Varying a nanobody against a thiamine pyrophosphate enzyme domain

The target is a thiamine pyrophosphate enzyme TPP-binding domain-containing protein from Acidobacteriota.

Target sequence: MTRAESIALALSLLGEGDIVVAADGAISREAYRALDRARTFYMLGSMGQVASIALGLAMTRPERIVALDGDGNLLMGFGGLAMVGGLKPANLYHLVLDNGCYATTGGQPALSRMVDLAAAATGAGYKWARRCLSGGDARAAIESWLAARGPALLDLEVTGEDPEPAPRVPMTPEEMATRARAALAVR

Starting nanobody, numbered sequentially along the chain: QVQLQESGGGLVQPGGSLRLSCAASGFTFVDEPMSWVRQAPGEGREWVSRILWSGKVKYYADSVKGRFTIARDNVKNTLYLLMDSLKSDDTAVYYCARRTLDLKTIKIKTYWGQGTQVTVSS

Structure prediction before any mutation:
């Protein structure tokens, strides 16, 4: 499955009360196109912070917190795995859309192929961490991830390109912050 | 042609029970999460419950948690809502809802059945 398809699939399987934190850039644009929700928060302009923001929500709220992350974004904020694994929030569910963040030119190896993110999350203290390869059953992997006890990380390998790029999220960071305050004020 | 046909509604006294059914056809039922949504008179639609394709993952609105049970039969392509301890504010039209991913647009779409009336009154 592509990244966009995988994001849309994951969103289709969530509960209405779930809170989503989506990484900046293409992940936010693809999540918005697939299904915009009052409780989906887009990290507009914030690199490397998805796990930390999701952890802050998970430690202070009873709802399930779903972090939609990229392998590149997670590697930029890698200490977030240690914080999540150490604090062990049962309601944090981390989906890594793994496209090999450096595999754009010249055949250079992607860091995600050199770092086993699921093994790293297990070593950091995640209760459940698995990798699903691009030839694997993404639907079954996502269902197993949502059925697991958190903190749970799924490293989902994505391939191919969508026919059309997702448009920009039609929302300023200030508008997103205002929406987030309103959605979070309702316990 | 995609069809969702709800049944099992009716008039029931407070504290009573009902079982709603939704017969699904025209799509691969086992591949899709299914939901119940209700609409009380003069109000918007309220999501009630969702069940994923294996039946292992279920979600409930706080207003019905502990009283309602969602289930699916993937052999019969049928969705169920078992409603216990019914209250007057459960009075609504109950809709079966299909949530699907449109691969052309990469958007999630929701399709609704015709609904079945549940009335809880003495």

Every structure and binding outcome described here is a computational prediction, not a measurement.

What happens on changing the binder's tyrosine 59 to asparagine? This CDR2 tyrosine lies against the target's Leu13, Leu14, Gly15 and Arg64, and hydrogen-bonds to Arg64 and the Leu13 backbone. The substitution is predicted to be strongly deleterious. The mutant cannot be placed reliably on the target, perhaps because asparagine lacks the ring's surface and reach.

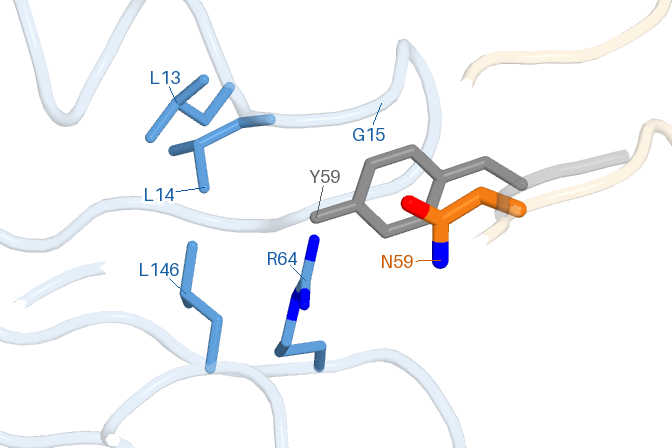
Tyrosine 59 (gray) to asparagine (orange), with the target's Leu13, Leu14, Gly15 and Arg64 in blue. Only one of the repeated predictions is pictured each time, with dashes for its possible hydrogen bonds; the description keeps to bonds found in a majority of the models.

What about leucine 52 to tyrosine with valine 57 to asparagine, both in CDR2? Leu52 touches the target's Leu13 and Glu143, while Val57 rests on its Ala147. The predicted effect is strongly negative, and no dependable binding mode emerges. Tyrosine may be too bulky, or asparagine too polar a partner for alanine's methyl group.

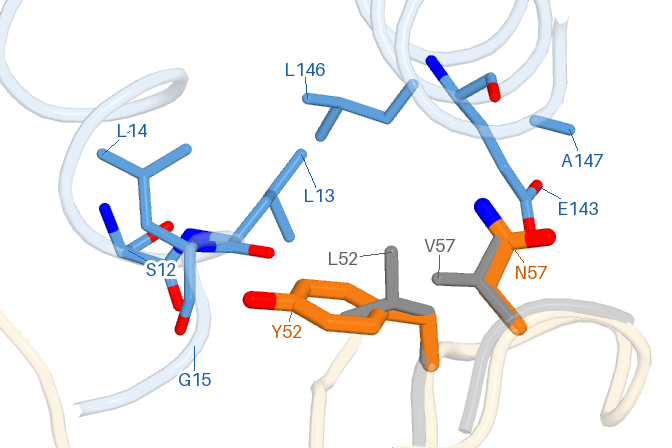
Leucine 52 to tyrosine and valine 57 to asparagine, overlaid on the earlier pose near target Leu13, Glu143 and Ala147.

How does valine 57 to asparagine fare alongside threonine 105 to valine? Val57 meets target Ala147, and Thr105 in CDR3 only grazes target Arg33. This pair is predicted to impair binding severely, leaving the binder's placement uncertain. Asn57 is shared with the previous mutant and is thus a suspect, though it is not tested alone.

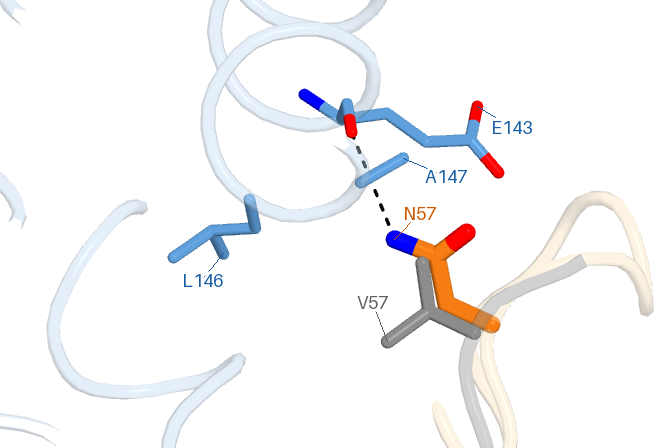
Valine 57 to asparagine, beside target Glu143, Leu146 and Ala147.

What comes of tyrosine 59 to glycine plus leucine 101 to phenylalanine? Tyr59 bridges the target's Leu13 and Arg64, and Leu101 in CDR3 contacts its Ala8. The combination is predicted to diminish binding sharply, with no trustworthy complex to inspect. Losing the tyrosine side chain could account for that, so phenylalanine's effect is unknown.

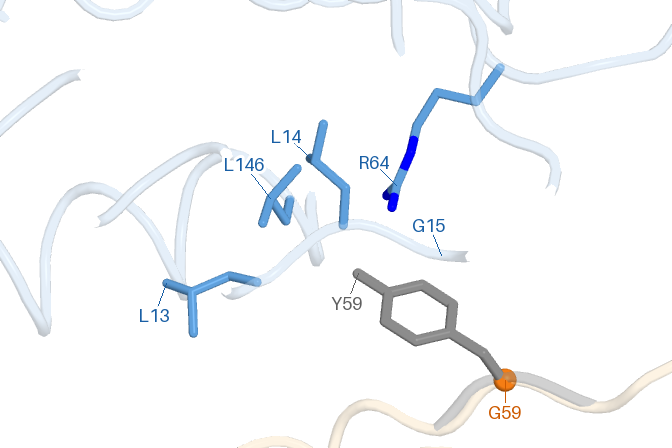
Tyrosine 59 to glycine, overlaid on the earlier pose near target Leu13, Gly15 and Arg64.

And leucine 52 to isoleucine with isoleucine 108 to tyrosine? Leu52 sits against target Leu13 and Glu143. Ile108 in CDR3 nestles among the target's Leu11, Ser12 and Leu35, and its backbone hydrogen-bonds to that of Ala34. The mutant is predicted to be highly deleterious, and its pose is unresolved. A ring may overfill the space at 108, or isoleucine's branching may fit poorly at 52.

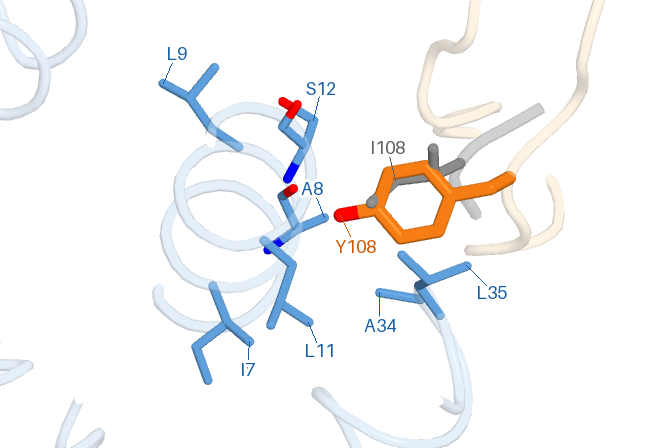
Isoleucine 108 to tyrosine, overlaid on the earlier pose among target Leu11, Ser12, Ala34 and Leu35.

What if leucine 52 to tyrosine accompanies isoleucine 106 to arginine? Leu52 contacts target Leu13 and Glu143, and Ile106 in CDR3 lies against target Ala4, Glu5, Arg33 and Asp162. The predicted effect is large and negative. With no reliable pose, crowding at 52 and repulsion between the new arginine and target Arg33 are only possibilities.

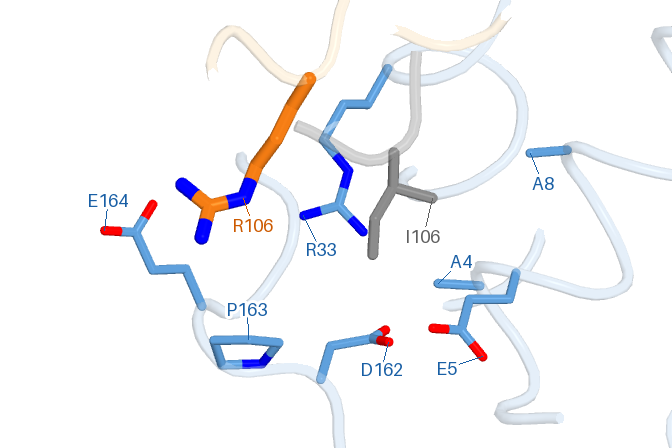
Isoleucine 106 to arginine, overlaid on the earlier pose near target Ala4, Glu5, Arg33 and Asp162.

What follows from tryptophan 53 to glutamine and leucine 103 to glutamine? Trp53 in CDR2 covers the target's Leu9, Leu13, Arg139 and Glu143, hydrogen-bonding to the last, while Leu103 in CDR3 just brushes target Glu5. The pair is predicted to boost binding greatly, and this mutant replaces the starting design as the current lead.

Gln53 gives up the target leucines but keeps the Arg139 and Glu143 contacts, hydrogen bond included. Gln103 has no lasting partner, and binder Leu101 now reaches target Glu5. A smaller, polar residue may suit the charged surroundings of 53, and glutamine may suit an exposed position 103, but neither can be credited separately.

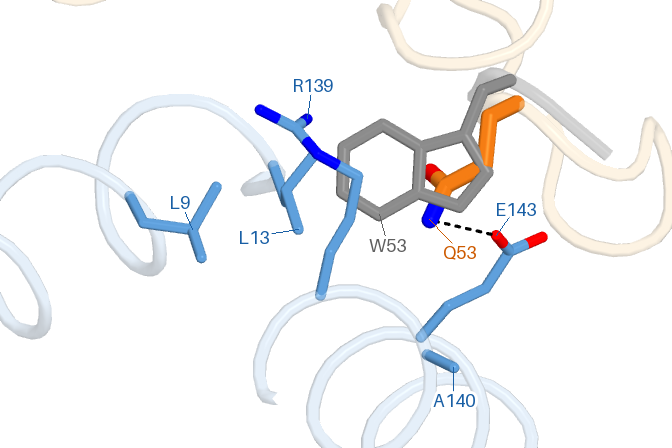
Tryptophan 53 to glutamine, with target Leu9, Leu13, Arg139 and Glu143.

How does the current lead respond to tyrosine 59 to phenylalanine? Here Tyr59 touches the target's Leu14, Gly15 and Arg64 and hydrogen-bonds to Arg64 and the Leu13 backbone. The substitution is predicted to impair binding greatly. Phe59 retains only a contact with Arg64. Binder Arg50 also loses its salt bridge to target Glu16, and binder Ser54 its hydrogen bonds to target Glu143. Since only a hydroxyl is removed, that group probably helps hold the wider interface in register.

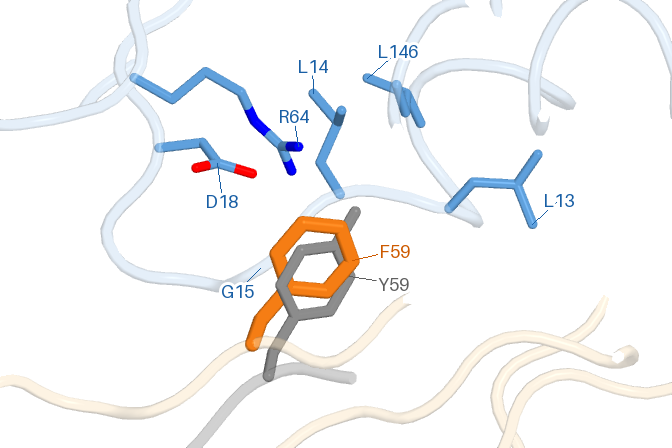
Tyrosine 59 to phenylalanine, with target Leu13, Leu14, Gly15 and Arg64.

What about glutamine 53 to arginine with tyrosine 59 to threonine? Gln53 meets target Arg139 and Glu143, and Tyr59 links target Arg64 to the Leu13 backbone. Together they are predicted to be strongly deleterious. Arg53 forms a salt bridge with Glu143 but approaches the like-charged Arg139, and Thr59 hardly reaches target Gly15 and Arg64. Binder Arg50 trades its salt bridge for a hydrogen bond to the target's Ser12 backbone, while Glu143 loses its contact with binder Leu52 and its bond to the Ser54 backbone. The missing tyrosine is a likely cause, and repulsion may contribute.

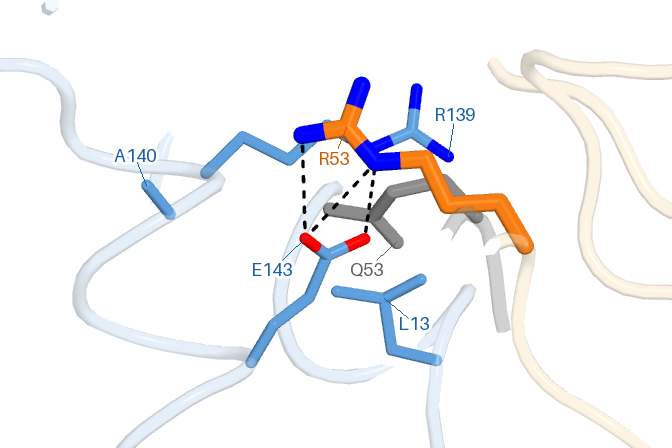
Glutamine 53 to arginine, beside target Arg139 and Glu143.

What is the effect of glutamine 53 to alanine plus isoleucine 108 to valine? Gln53 touches target Arg139 and hydrogen-bonds to Glu143, while Ile108 now contacts target Ala8, Leu11, Ser12 and Leu35. The predicted effect is positive, and both substitutions join the current lead. Ala53 bonds to Glu143 through its backbone. Val108 lets go of Leu11 but keeps the other contacts and the backbone bond to target Ala34. Neither site seems to need the larger side chain, though the contacts do not show which substitution helps.

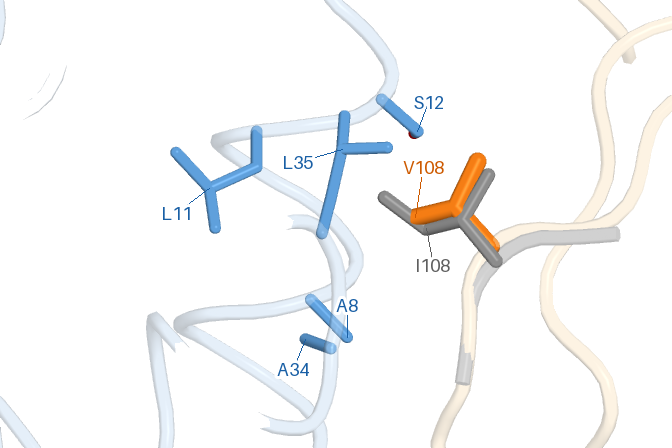
Isoleucine 108 to valine, among target Ala8, Leu11, Ser12, Ala34 and Leu35.

How does leucine 52 to tyrosine behave in this background, paired with threonine 100 to valine? Leu52 still meets target Leu13 and Glu143, whereas Thr100 in CDR3 makes no consistent contact. The pair is predicted to diminish binding drastically, and no credible pose results. Every mutant carrying Tyr52 has fared this way, suggesting that the ring does not fit.

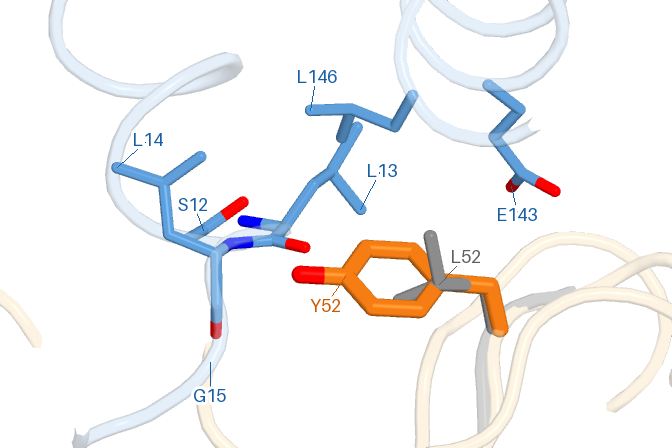
Leucine 52 to tyrosine, overlaid on the earlier pose near target Leu13, Glu143 and Leu146.

What if isoleucine 106 to arginine is combined with valine 108 to tyrosine? Ile106 rests against the target's Ala4, Glu5 and Arg33, and Val108 against its Ala8, Ser12 and Leu35. The predicted effect is strongly negative, with no well-defined complex. This stretch of CDR3 may lie too close to the target's helices for large side chains, although either substitution could be responsible.

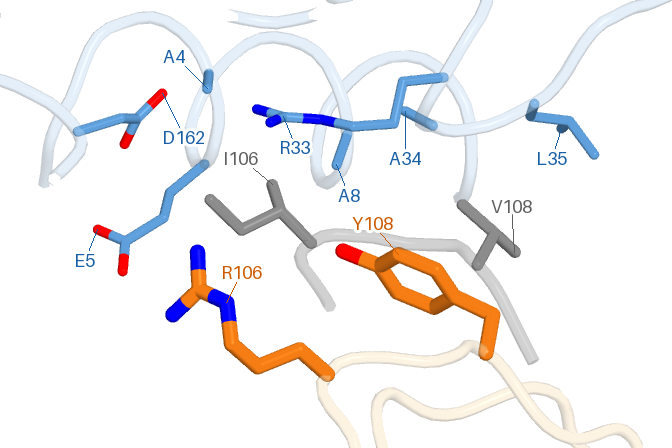
Isoleucine 106 to arginine and valine 108 to tyrosine, overlaid on the earlier pose near target Glu5, Ala8, Arg33 and Leu35.

What does leucine 52 to methionine do alone? The leucine spans target Leu13 and Glu143. Replacing it is predicted to impair binding severely. Met52 touches only Leu13, binder Arg50 loses both contact and salt bridge with target Glu16, and binder Ala53 loses its backbone bond to Glu143. Both side chains are hydrophobic, so leucine's particular shape appears to matter.

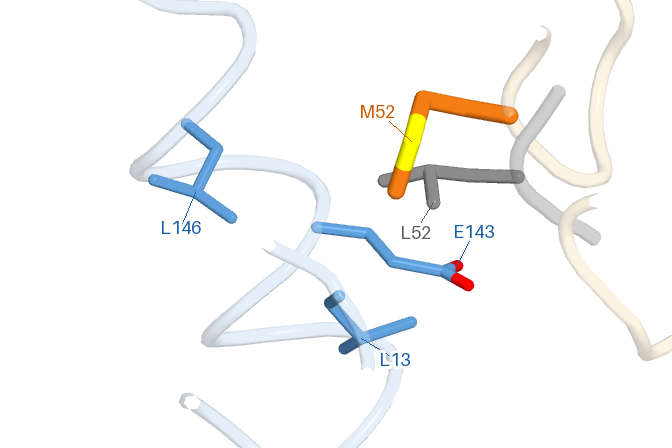
Leucine 52 to methionine, with target Leu13, Glu143 and Leu146.

How about aspartate 31 to valine with alanine 53 to tryptophan? Both residues make backbone hydrogen bonds, Asp31 in CDR1 to target Arg139 and Ala53 to target Glu143. The mutant is predicted to be highly deleterious, and its position on the target is unclear. That agrees with the earlier gain when Trp53 is replaced, but removing a negative charge near Arg139 could also be costly.

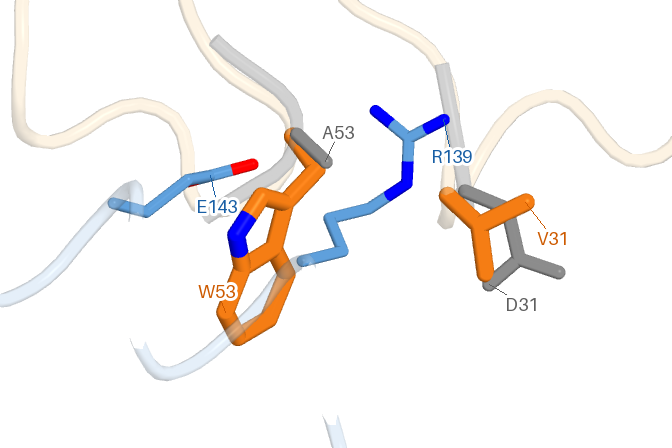
Alanine 53 to tryptophan and aspartate 31 to valine, overlaid on the earlier pose beside target Arg139 and Glu143.

What happens with leucine 101 to valine? In the current lead, Leu101 leans on target Ala8. The substitution is predicted to improve binding and is kept. Val101 still touches Ala8, while binder Ile106 loses its contact with target Arg33. A shorter side chain seems sufficient, but the contacts do not explain the gain.

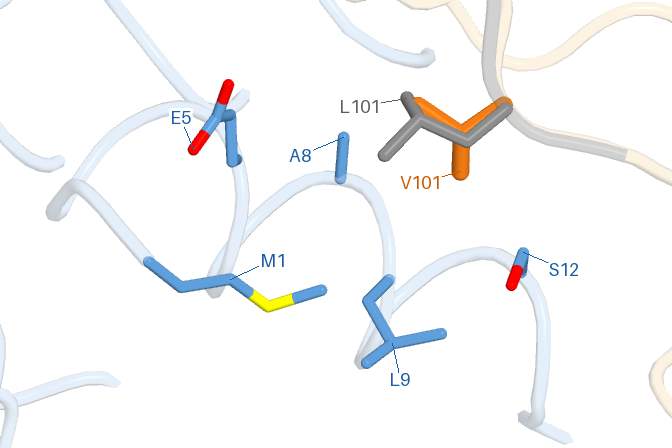
Leucine 101 to valine, near target Glu5, Ala8, Leu9 and Ser12.

This mutant is the best of the series and is predicted to bind far better than the start. It carries Ala53, Val101, Gln103 and Val108.

Final sequence: QVQLQESGGGLVQPGGSLRLSCAASGFTFVDEPMSWVRQAPGEGREWVSRILASGKVKYYADSVKGRFTIARDNVKNTLYLLMDSLKSDDTAVYYCARRTVDQKTIKVKTYWGQGTQVTVSS

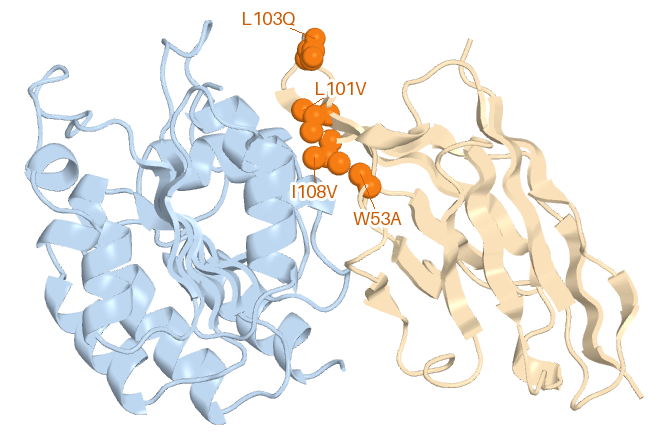
The final complex, with the target pale blue, the binder pale orange and side chains that differ from the start as orange spheres.

The predictions favor a binder that keeps Tyr59, whose hydroxyl appears to tie together the target's Leu13 backbone and Arg64, and Leu52, fitted against target Leu13 and Glu143. In the best design, binder Arg50 and Arg99 form salt bridges with target Glu16, Ser54 hydrogen-bonds to target Glu143, and the Asp31 backbone bonds to target Arg139, though none of these is varied alone. Around them, the favored designs use compact aliphatic side chains against the target's helices: alanine at 53, valine at 57, 101 and 108, and isoleucine at 106.

The clearest things to avoid are losing the tyrosine at 59 and reshaping the leucine at 52. On the weaker evidence of paired substitutions, the predictions also disfavor aromatic rings at 52, 53, 101 and 108, arginine at 106 and asparagine at 57.